Nanobody design against an Enterococcus immunoglobulin-like domain-containing protein

Target sequence: MYNGVESVVTEKEYTAIIEAKILTVDEYVPGTSTWVTGTYQGTLVEKVGLYINGEHIYSVPIDQADPPNFKYYRKGLLATDVVKVYIADKDDKELDQADVPIKQE

Starting nanobody, numbered sequentially along the chain: QVQLVESGGGLVQAGDSLRLSCAASGRTDDIVYMGWFRQAPGKERERVASIYIPYGSTDYADSVKGRFTISRDNAKRTLYLQMNTLKPEDTAVYYCAADDPYYGMYWGQGTQVTVSS

In silico complex, binder last:
């Protein structure tokens, strides 16, 4: 029979991997909204961040007490801004991104 | 406007500790993110540690986890970075930053930390 040495993987190393994905992004209303909000899935997702007009903005932790919701505090986005939200893992590796719909008026 | 003033940098030996301070002044009411960043010569500025004030959540770069602690004094508008077990690789200019959701990131002038072997 096989005589090689096999390592034992602890049970904490087995976590079901769910593909990381932004599921919804709520409409942002200039002058009214103070948060970029939406929902996500994914076992590795720990952070949320923004791109504003192509500029990568810092990420913040997702509230782990409120899955599957994300929120990113941001006032002052304008109808002319191009905004994307991204989700990331604990090491800031970007896992998915989506457009933030901004109300036009 | 927000003004940020760092202090506490210096020259120390590997294994030593330092505590950096960042005094915030001006219009700080809407600040919900503060952090410490660092930049070594020839490298991009990197996040070291941050606090997201609404949740009280802290976040750290992997290279400093377990050695550095970010904290904020509720009464004094002051952000701290306690740096323990310093390594030569921690040598950099350290910047305090705060995000104003209307005006973007404000940065301090930076404080030099130099860790000799």
């Amino acid at each position: 029979m096989y005589n090689g040495v096999e390592s034992v993987v602890t049970e904490k190393e087995y976590t079901a991997i769910i593909e990381a994905k932004i599921l919804t992004v709520d409409e942002y209303v200039p002058g009214t909204s103070t948060w970029v909000t939406g929902t996500y899935q994914g076992t590795l997702v720990e952070k949320v961040g923004l791109y504003i007009n192509g500029e990568h903005i810092y990420s913040v932790p997702i509230d782990q007490a409120d899955p599957p919701n994300f929120k990113y505090y941001r006032k002052g986005l304008l109808a002319t801004d191009v905004v994307k939200v991204y989700i990331a893992d604990k090491d800031d590796k970007e896992l998915d991104q989506a457009d933030v719909p901004i109300k036009q008026e | 406007q927000v003004q940020l003033v760092e202090s506490g940098g210096g020259l120390v030996q590997a294994g030593d500790s330092l505590r950096l301070s960042c005094a915030a002044s001006g219009r700080t009411d809407d600040i919900v993110y503060m952090g410490w960043f660092r930049q070594a010569p020839g490298k991009e500025r990197e996040r070291v540690a941050s606090i997201y004030i609404p949740y009280g959540s802290t976040d750290y770069a992997d290279s400093v986890k377990g050695r550095f602690t970010i904290s904020r004094d509720n009464a004094k508008r002051t952000l701290y970075l306690q740096m323990n077990t310093l390594k030569p690789e921690d040598t950099a200019v350290y910047y305090c930053a705060a995000d104003d959701p209307y005006y973007g990131m404000y940065w301090g002038q930076g404080t030099q930390v130099t860790v000799s072997s």

All structures and binding effects described here were inferred by computation, not observed in experiments.

Step 1. Against the starting design, the first baseline, Y52F/S57R/D99E was predicted to make a poorer binder. Originally, the nanobody's Tyr52 touched target Val60 and hydrogen-bonded to the Tyr73 backbone, Ser57 met target Pro61, and Asp99 engaged target Tyr58 and Arg74. The variant had no reliable pose, so its contacts could not be compared.

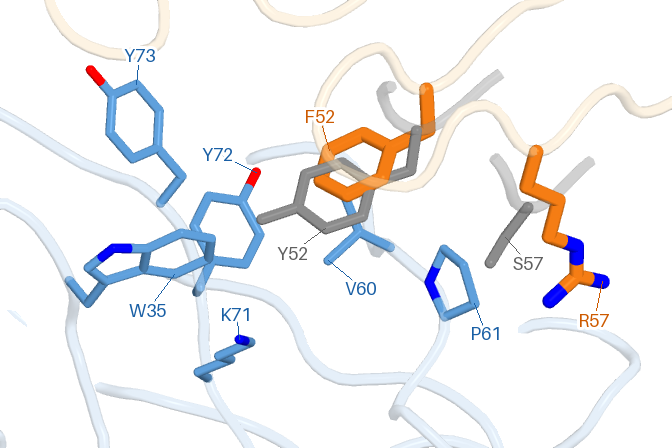
Y52F and S57R near target Val60, Pro61 and Tyr73, with old side chains gray, new ones orange and target residues blue. Throughout, dashed lines are the polar contacts of just the one model drawn; a bond that most other predictions lack is treated as absent in the text.

Step 2. V32L/Y52M shifted predicted binding unfavorably. The binder's Val32 had rested against target Tyr73. Both replacements were hydrophobic, and methionine could not reproduce Tyr52's hydroxyl bond, but the uncertain pose left the cause open.

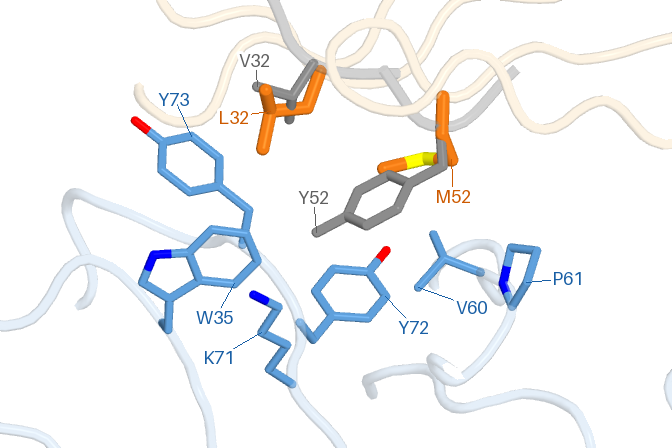
V32L and Y52M near target Val60 and Tyr73.

Step 3. With P101F, predicted affinity fell. Pro101 in CDR3 had nestled against target Tyr73, Arg74 and Lys75. No dependable pose emerged; phenylalanine may have been too bulky there.

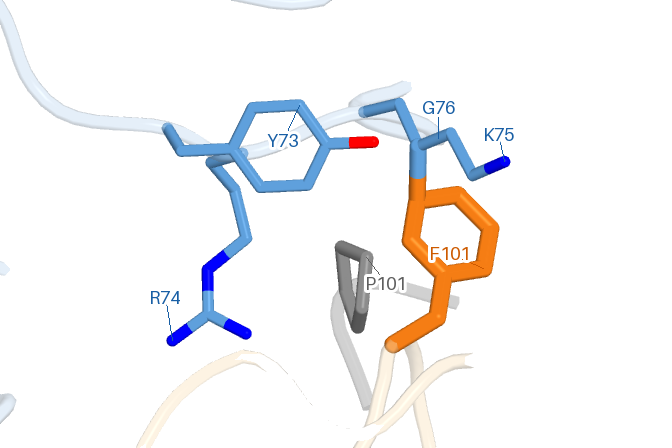
P101F beside target Tyr73, Arg74 and Lys75.

Step 4. Y52R was predicted to weaken the binder. It replaced the CDR2 ring beside target Val60 with a long, positive side chain, and the complex could not be modelled with confidence. Burying a charge against that nonpolar residue may have been costly.

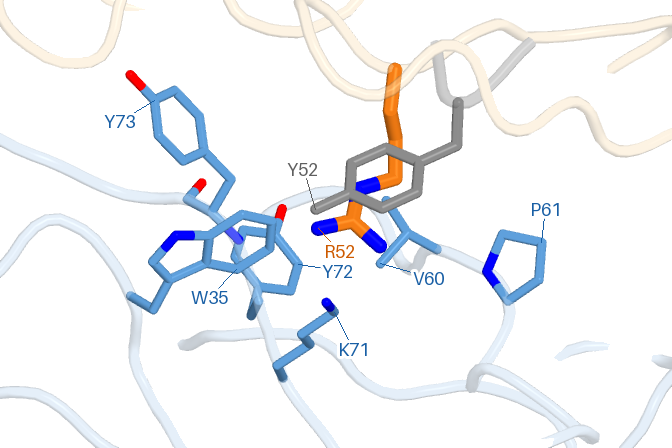
Y52R near target Val60 and Tyr73.

Step 5. D30Y moved computed binding in the unfavorable direction. Asp30 in CDR1 had formed a salt bridge with target Lys75, which neutral tyrosine could not replace. That loss was a plausible cause, though the variant's placement was uncertain.

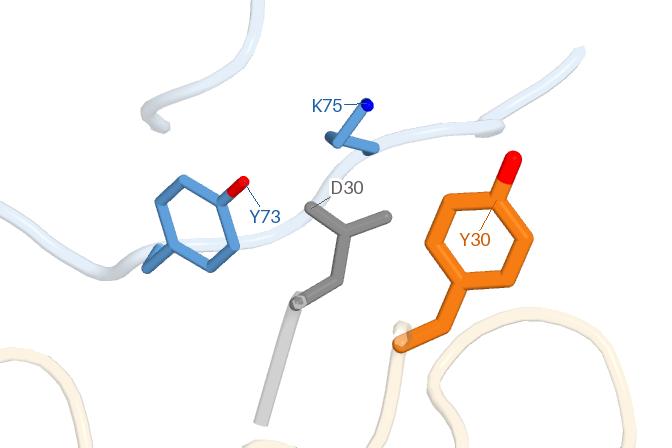
D30Y near target Tyr73 and Lys75.

Step 6. For Y55Q/S57F/D99E, predicted affinity rose, and the variant became the baseline. In CDR2, Tyr55 had touched target Asp63 and Lys71, whereas Gln55 touched Trp35 and Lys71. Phe57 kept serine's contact with target Pro61 and also reached Asp63; aromatic rings generally sit well against proline. In CDR3, Glu99 retained the hydrogen bond and packing with target Tyr58 and the salt bridge to Arg74. Elsewhere, the binder's Pro54 gained target Tyr73 and its Asp62 paired with target Lys90, while its Pro101 lost target Tyr73 and Lys75. No single mutation could be credited.

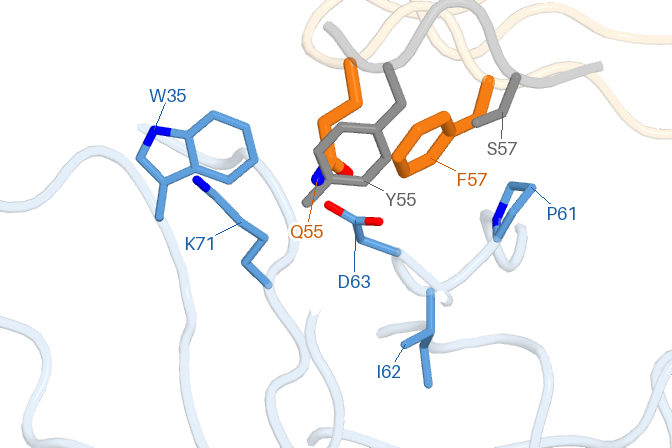
Y55Q and S57F near target Trp35, Pro61, Asp63 and Lys71.

Step 7. Y52N/P101E was predicted to give a poorer binder than the new baseline. It shortened the side chain facing target Val60 and put an acid where proline had touched target Arg74. Without a trustworthy pose, the two effects could not be separated.

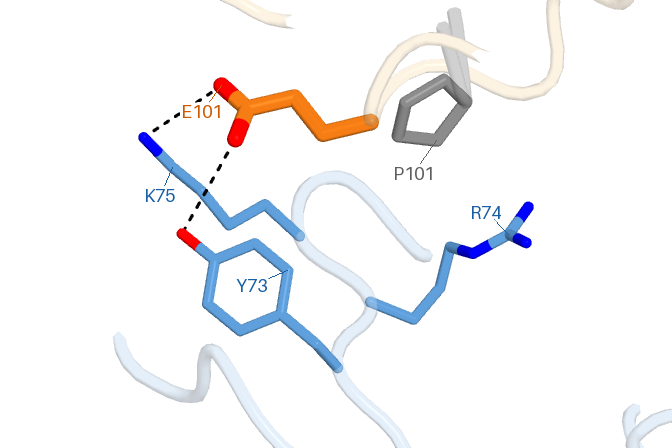
P101E beside target Tyr73, Arg74 and Lys75.

Step 8. V32I/P101E shifted modelled binding unfavorably. Like valine, Ile32 lay against target Tyr73. Glu101 gave up proline's contact with target Arg74 but hydrogen-bonded to Tyr73 and formed a salt bridge with Lys75. The binder's Tyr103 picked up target Arg74, and its Tyr102 lost Lys75. These attractive-looking contacts did not explain the decline.

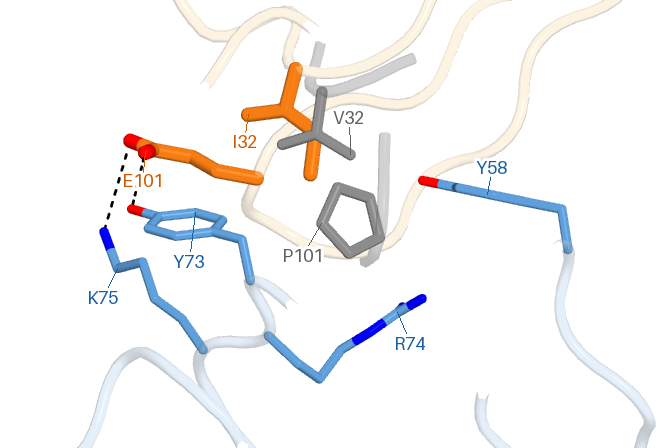
V32I and P101E near target Tyr73, Arg74 and Lys75.

Step 9. With D29E/M105W, predicted affinity increased, and both mutations were carried forward. Position 29 in CDR1 had no stable target contact before or after. Trp105 in CDR3 leaned on target Tyr58 as methionine had. Its broad ring may have covered that tyrosine better, although the mutation was not tested alone.

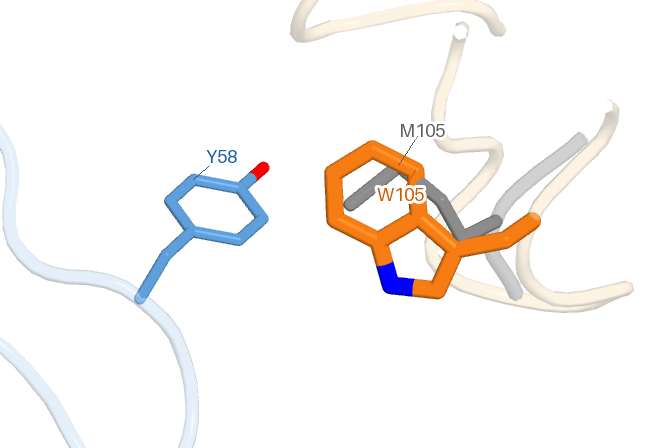
M105W beside target Tyr58.

Step 10. Y33R/Y52E/F57Y/E99P was predicted to make a much poorer binder, and no reliable pose was found. It put charges in place of the rings touching target Tyr58 and Val60 and added a hydroxyl to the ring beside Pro61. Proline also could not supply Glu99's salt bridge to target Arg74.

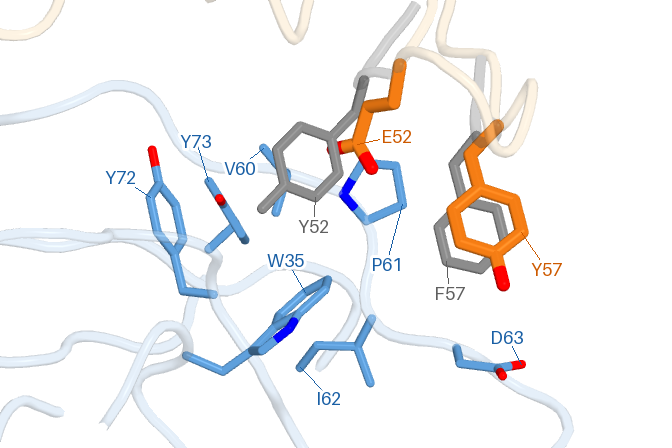
Y52E and F57Y, overlaid on the earlier design's pose, near target Val60, Pro61 and Asp63.

Step 11. Y33I/Q55F/D59S shifted predicted binding sharply for the worse. The binder gave up a ring against target Tyr58, a polar side chain beside Trp35 and Lys71, and the acid paired with target Lys47. Any of these could have mattered, and the pose was too uncertain to tell.

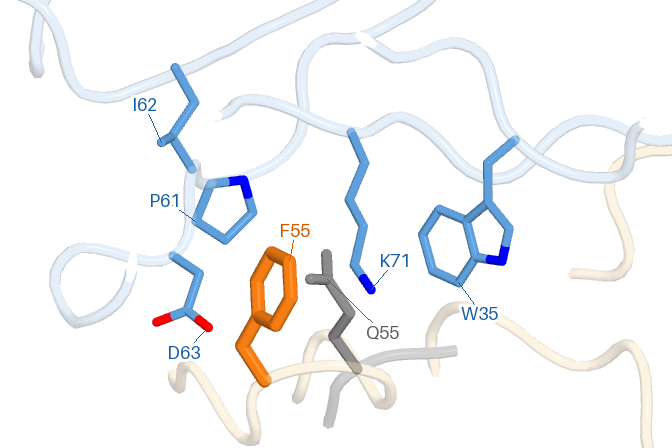
Q55F near target Trp35 and Lys71.

Step 12. For P54V/Q55I/E99Q, computed affinity dropped steeply and the pose was unresolved. Two branched side chains replaced the CDR2 residues lying against target Trp35. Gln99 kept glutamate's size but lacked its charge, so losing the salt bridge to target Arg74 may have contributed.

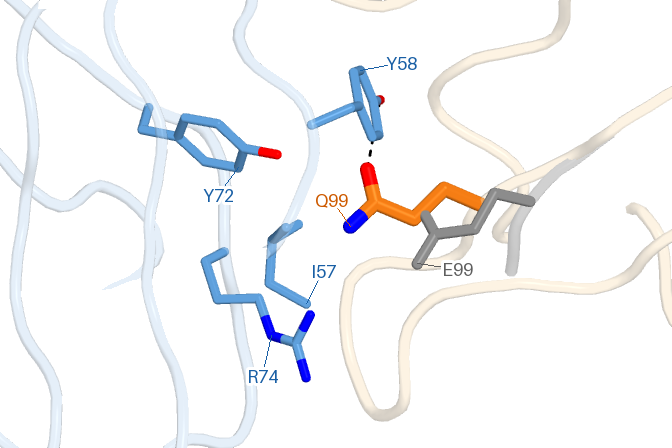
E99Q near target Tyr58 and Arg74.

Step 13. Y52N/P54Y was predicted to leave the binder far weaker. Besides shortening the side chain at target Val60, it put a large ring where the binder's compact Pro54 had met target Trp35 and Tyr73. Crowding or a changed loop shape was possible, but no firm pose confirmed either.

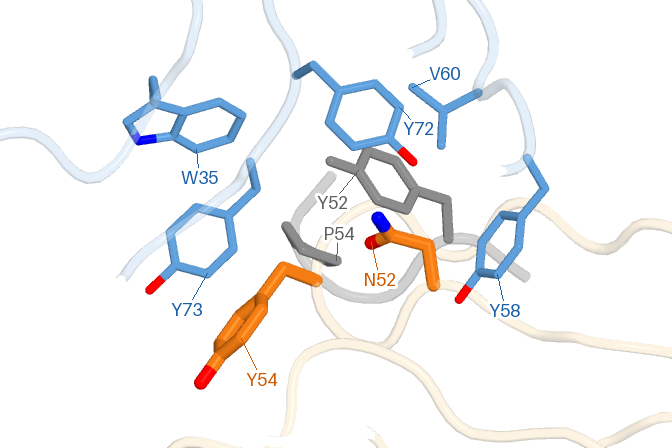
Y52N and P54Y near target Trp35, Val60 and Tyr73.

Step 14. V32I/Q55Y/F57S/P101E had a strongly unfavorable effect on predicted binding, with no dependable pose. It combined the pair from step 8 with a return to the original residues at binder positions 55 and 57. The larger decline was consistent with Gln55, Phe57 or both being useful along the target's Trp35 and Pro61 surface.

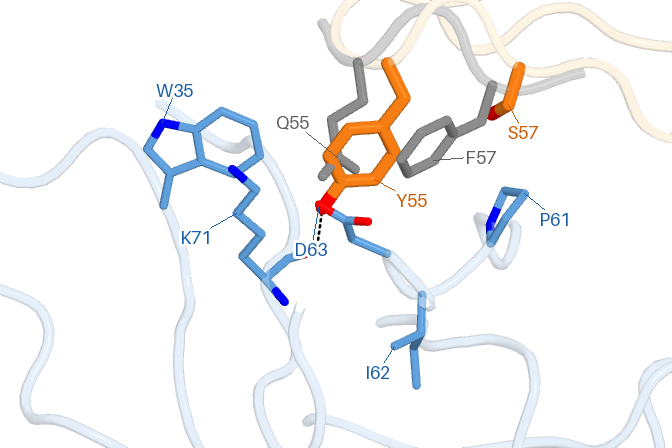
Q55Y and F57S near target Trp35, Pro61, Asp63 and Lys71.

Step 15. With Y33M/P54F/F57W/D59Q, predicted affinity fell greatly. The variant enlarged two CDR2 side chains facing target Trp35 and Pro61, removed a ring from beside Tyr58, and neutralized the partner of target Lys47. It could not be placed reliably, and no single cause stood out.

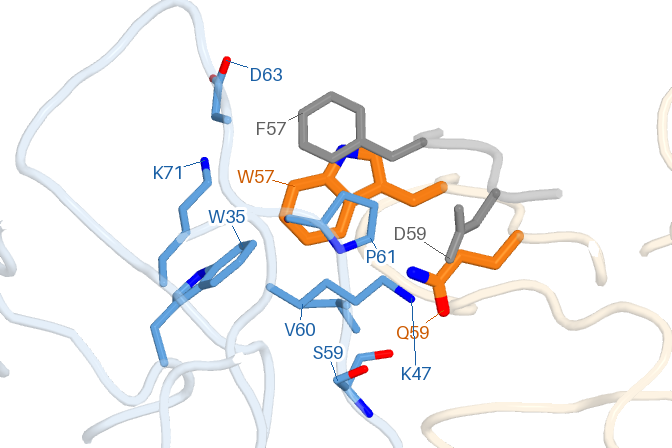
F57W and D59Q near target Lys47, Pro61 and Asp63.

Step 16. Y52H/E99D was predicted to yield a much poorer binder. Histidine put a smaller, polar ring by target Val60, and aspartate shortened the acid facing target Arg74. Asp99 had made that salt bridge in the starting design, so reach was not an obvious explanation, and the uncertain pose offered no other.

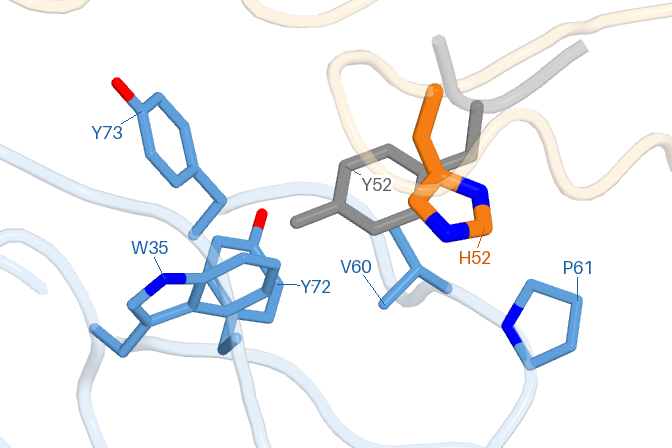
Y52H near target Val60 and Tyr73.

Step 17. Y52N alone shifted predicted binding very favorably and entered the baseline. Asn52 still touched target Val60 but lost tyrosine's hydrogen bond to the Tyr73 backbone, and the binder's Gln55 lost target Lys71. These losses did not explain the gain; perhaps a small, neutral amide let CDR2 settle more comfortably. The same mutation had been part of the declines in steps 7 and 13, suggesting that its partners or the earlier background had masked its benefit.

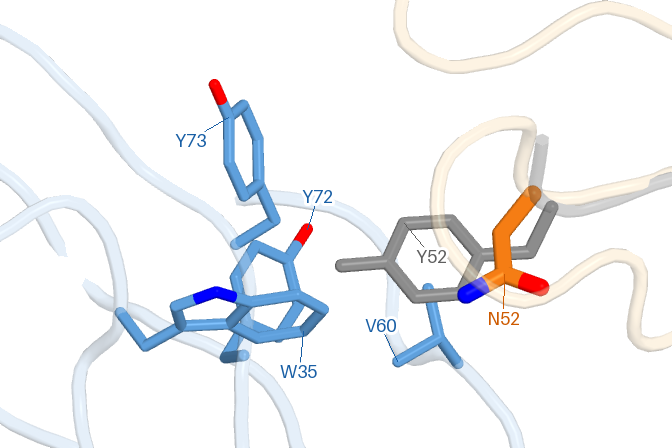
Y52N near target Trp35, Val60 and Tyr73.

Step 18. For V32I/I53V/P101E/Y102V, predicted affinity increased, and all four mutations were kept. Ile32 maintained the contact with target Tyr73, and binder position 53 still had no stable target contact. Glu101 left target Arg74 to lie against Tyr73 and hydrogen-bond to it. Val102 lost tyrosine's contact with target Lys75, while the binder's Asp59 gained target Pro61. V32I/P101E had been unfavorable in step 8, so its effect apparently depended on the surrounding sequence.

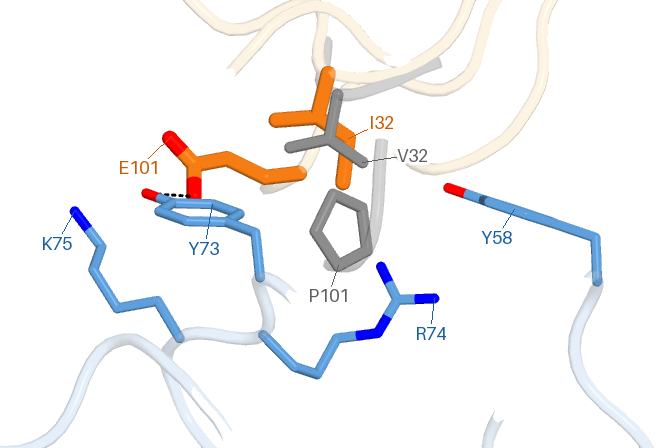
V32I and P101E near target Tyr73, Arg74 and Lys75.

Step 19. Y33F/F57Y/E99F was predicted to make a far poorer binder, without a credible pose. It removed a hydroxyl from the ring by target Tyr58 and added one to the ring by Pro61. The most drastic change, and a plausible cause, was replacing Glu99 with a ring unable to make its bonds to target Tyr58 and Arg74.

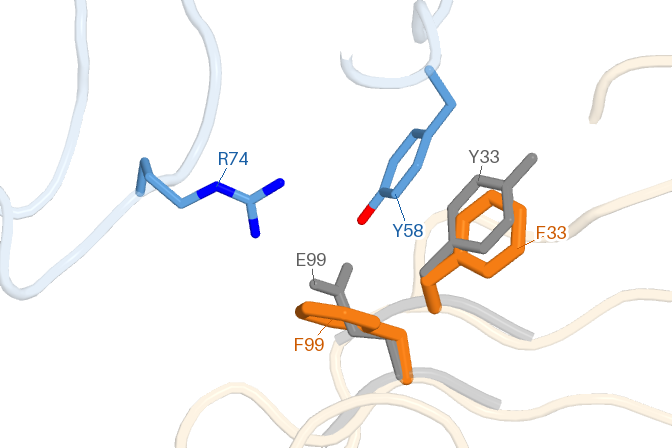
E99F and Y33F, overlaid on the earlier design's pose, near target Tyr58 and Arg74.

The best design came from step 18. It had a confidently modelled interface and was predicted to bind far better than the start.

Final sequence: QVQLVESGGGLVQAGDSLRLSCAASGRTEDIIYMGWFRQAPGKERERVASINVPQGFTDYADSVKGRFTISRDNAKRTLYLQMNTLKPEDTAVYYCAAEDEVYGWYWGQGTQVTVSS

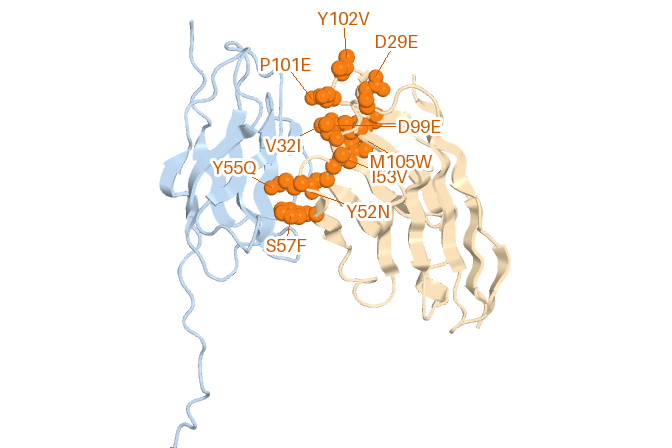
The final complex, with the target pale blue, the binder pale orange and side chains that differ from the start as orange spheres.

The predictions favored a binder that covered the target's exposed aromatic residues. Target Tyr58 took the rings of Tyr33 and Trp105, along with Glu99, whose acid also paired with target Arg74. Target Tyr73 took the hydrophobic Ile32, the compact Pro54 and, in the final background, a hydrogen bond from Glu101. In CDR2, the clearest preference was a small, neutral asparagine at 52 against target Val60. It was accompanied by Pro54 and the polar Gln55 at target Trp35, and the Phe57 ring at Pro61 and Asp63. The binder's Asp59 paired with target Lys47, and its framework Arg47 with target Asp92.

The predictions argued against arginine at binder position 52, phenylalanine at 101 and tyrosine at 30, each unfavorable alone. Replacing Tyr33 or Pro54, or removing the acid at 59 or 99, also appeared best avoided, although those mutations were only tested in combinations. Extra hydrogen bonds and salt bridges did not by themselves signal better predicted binding.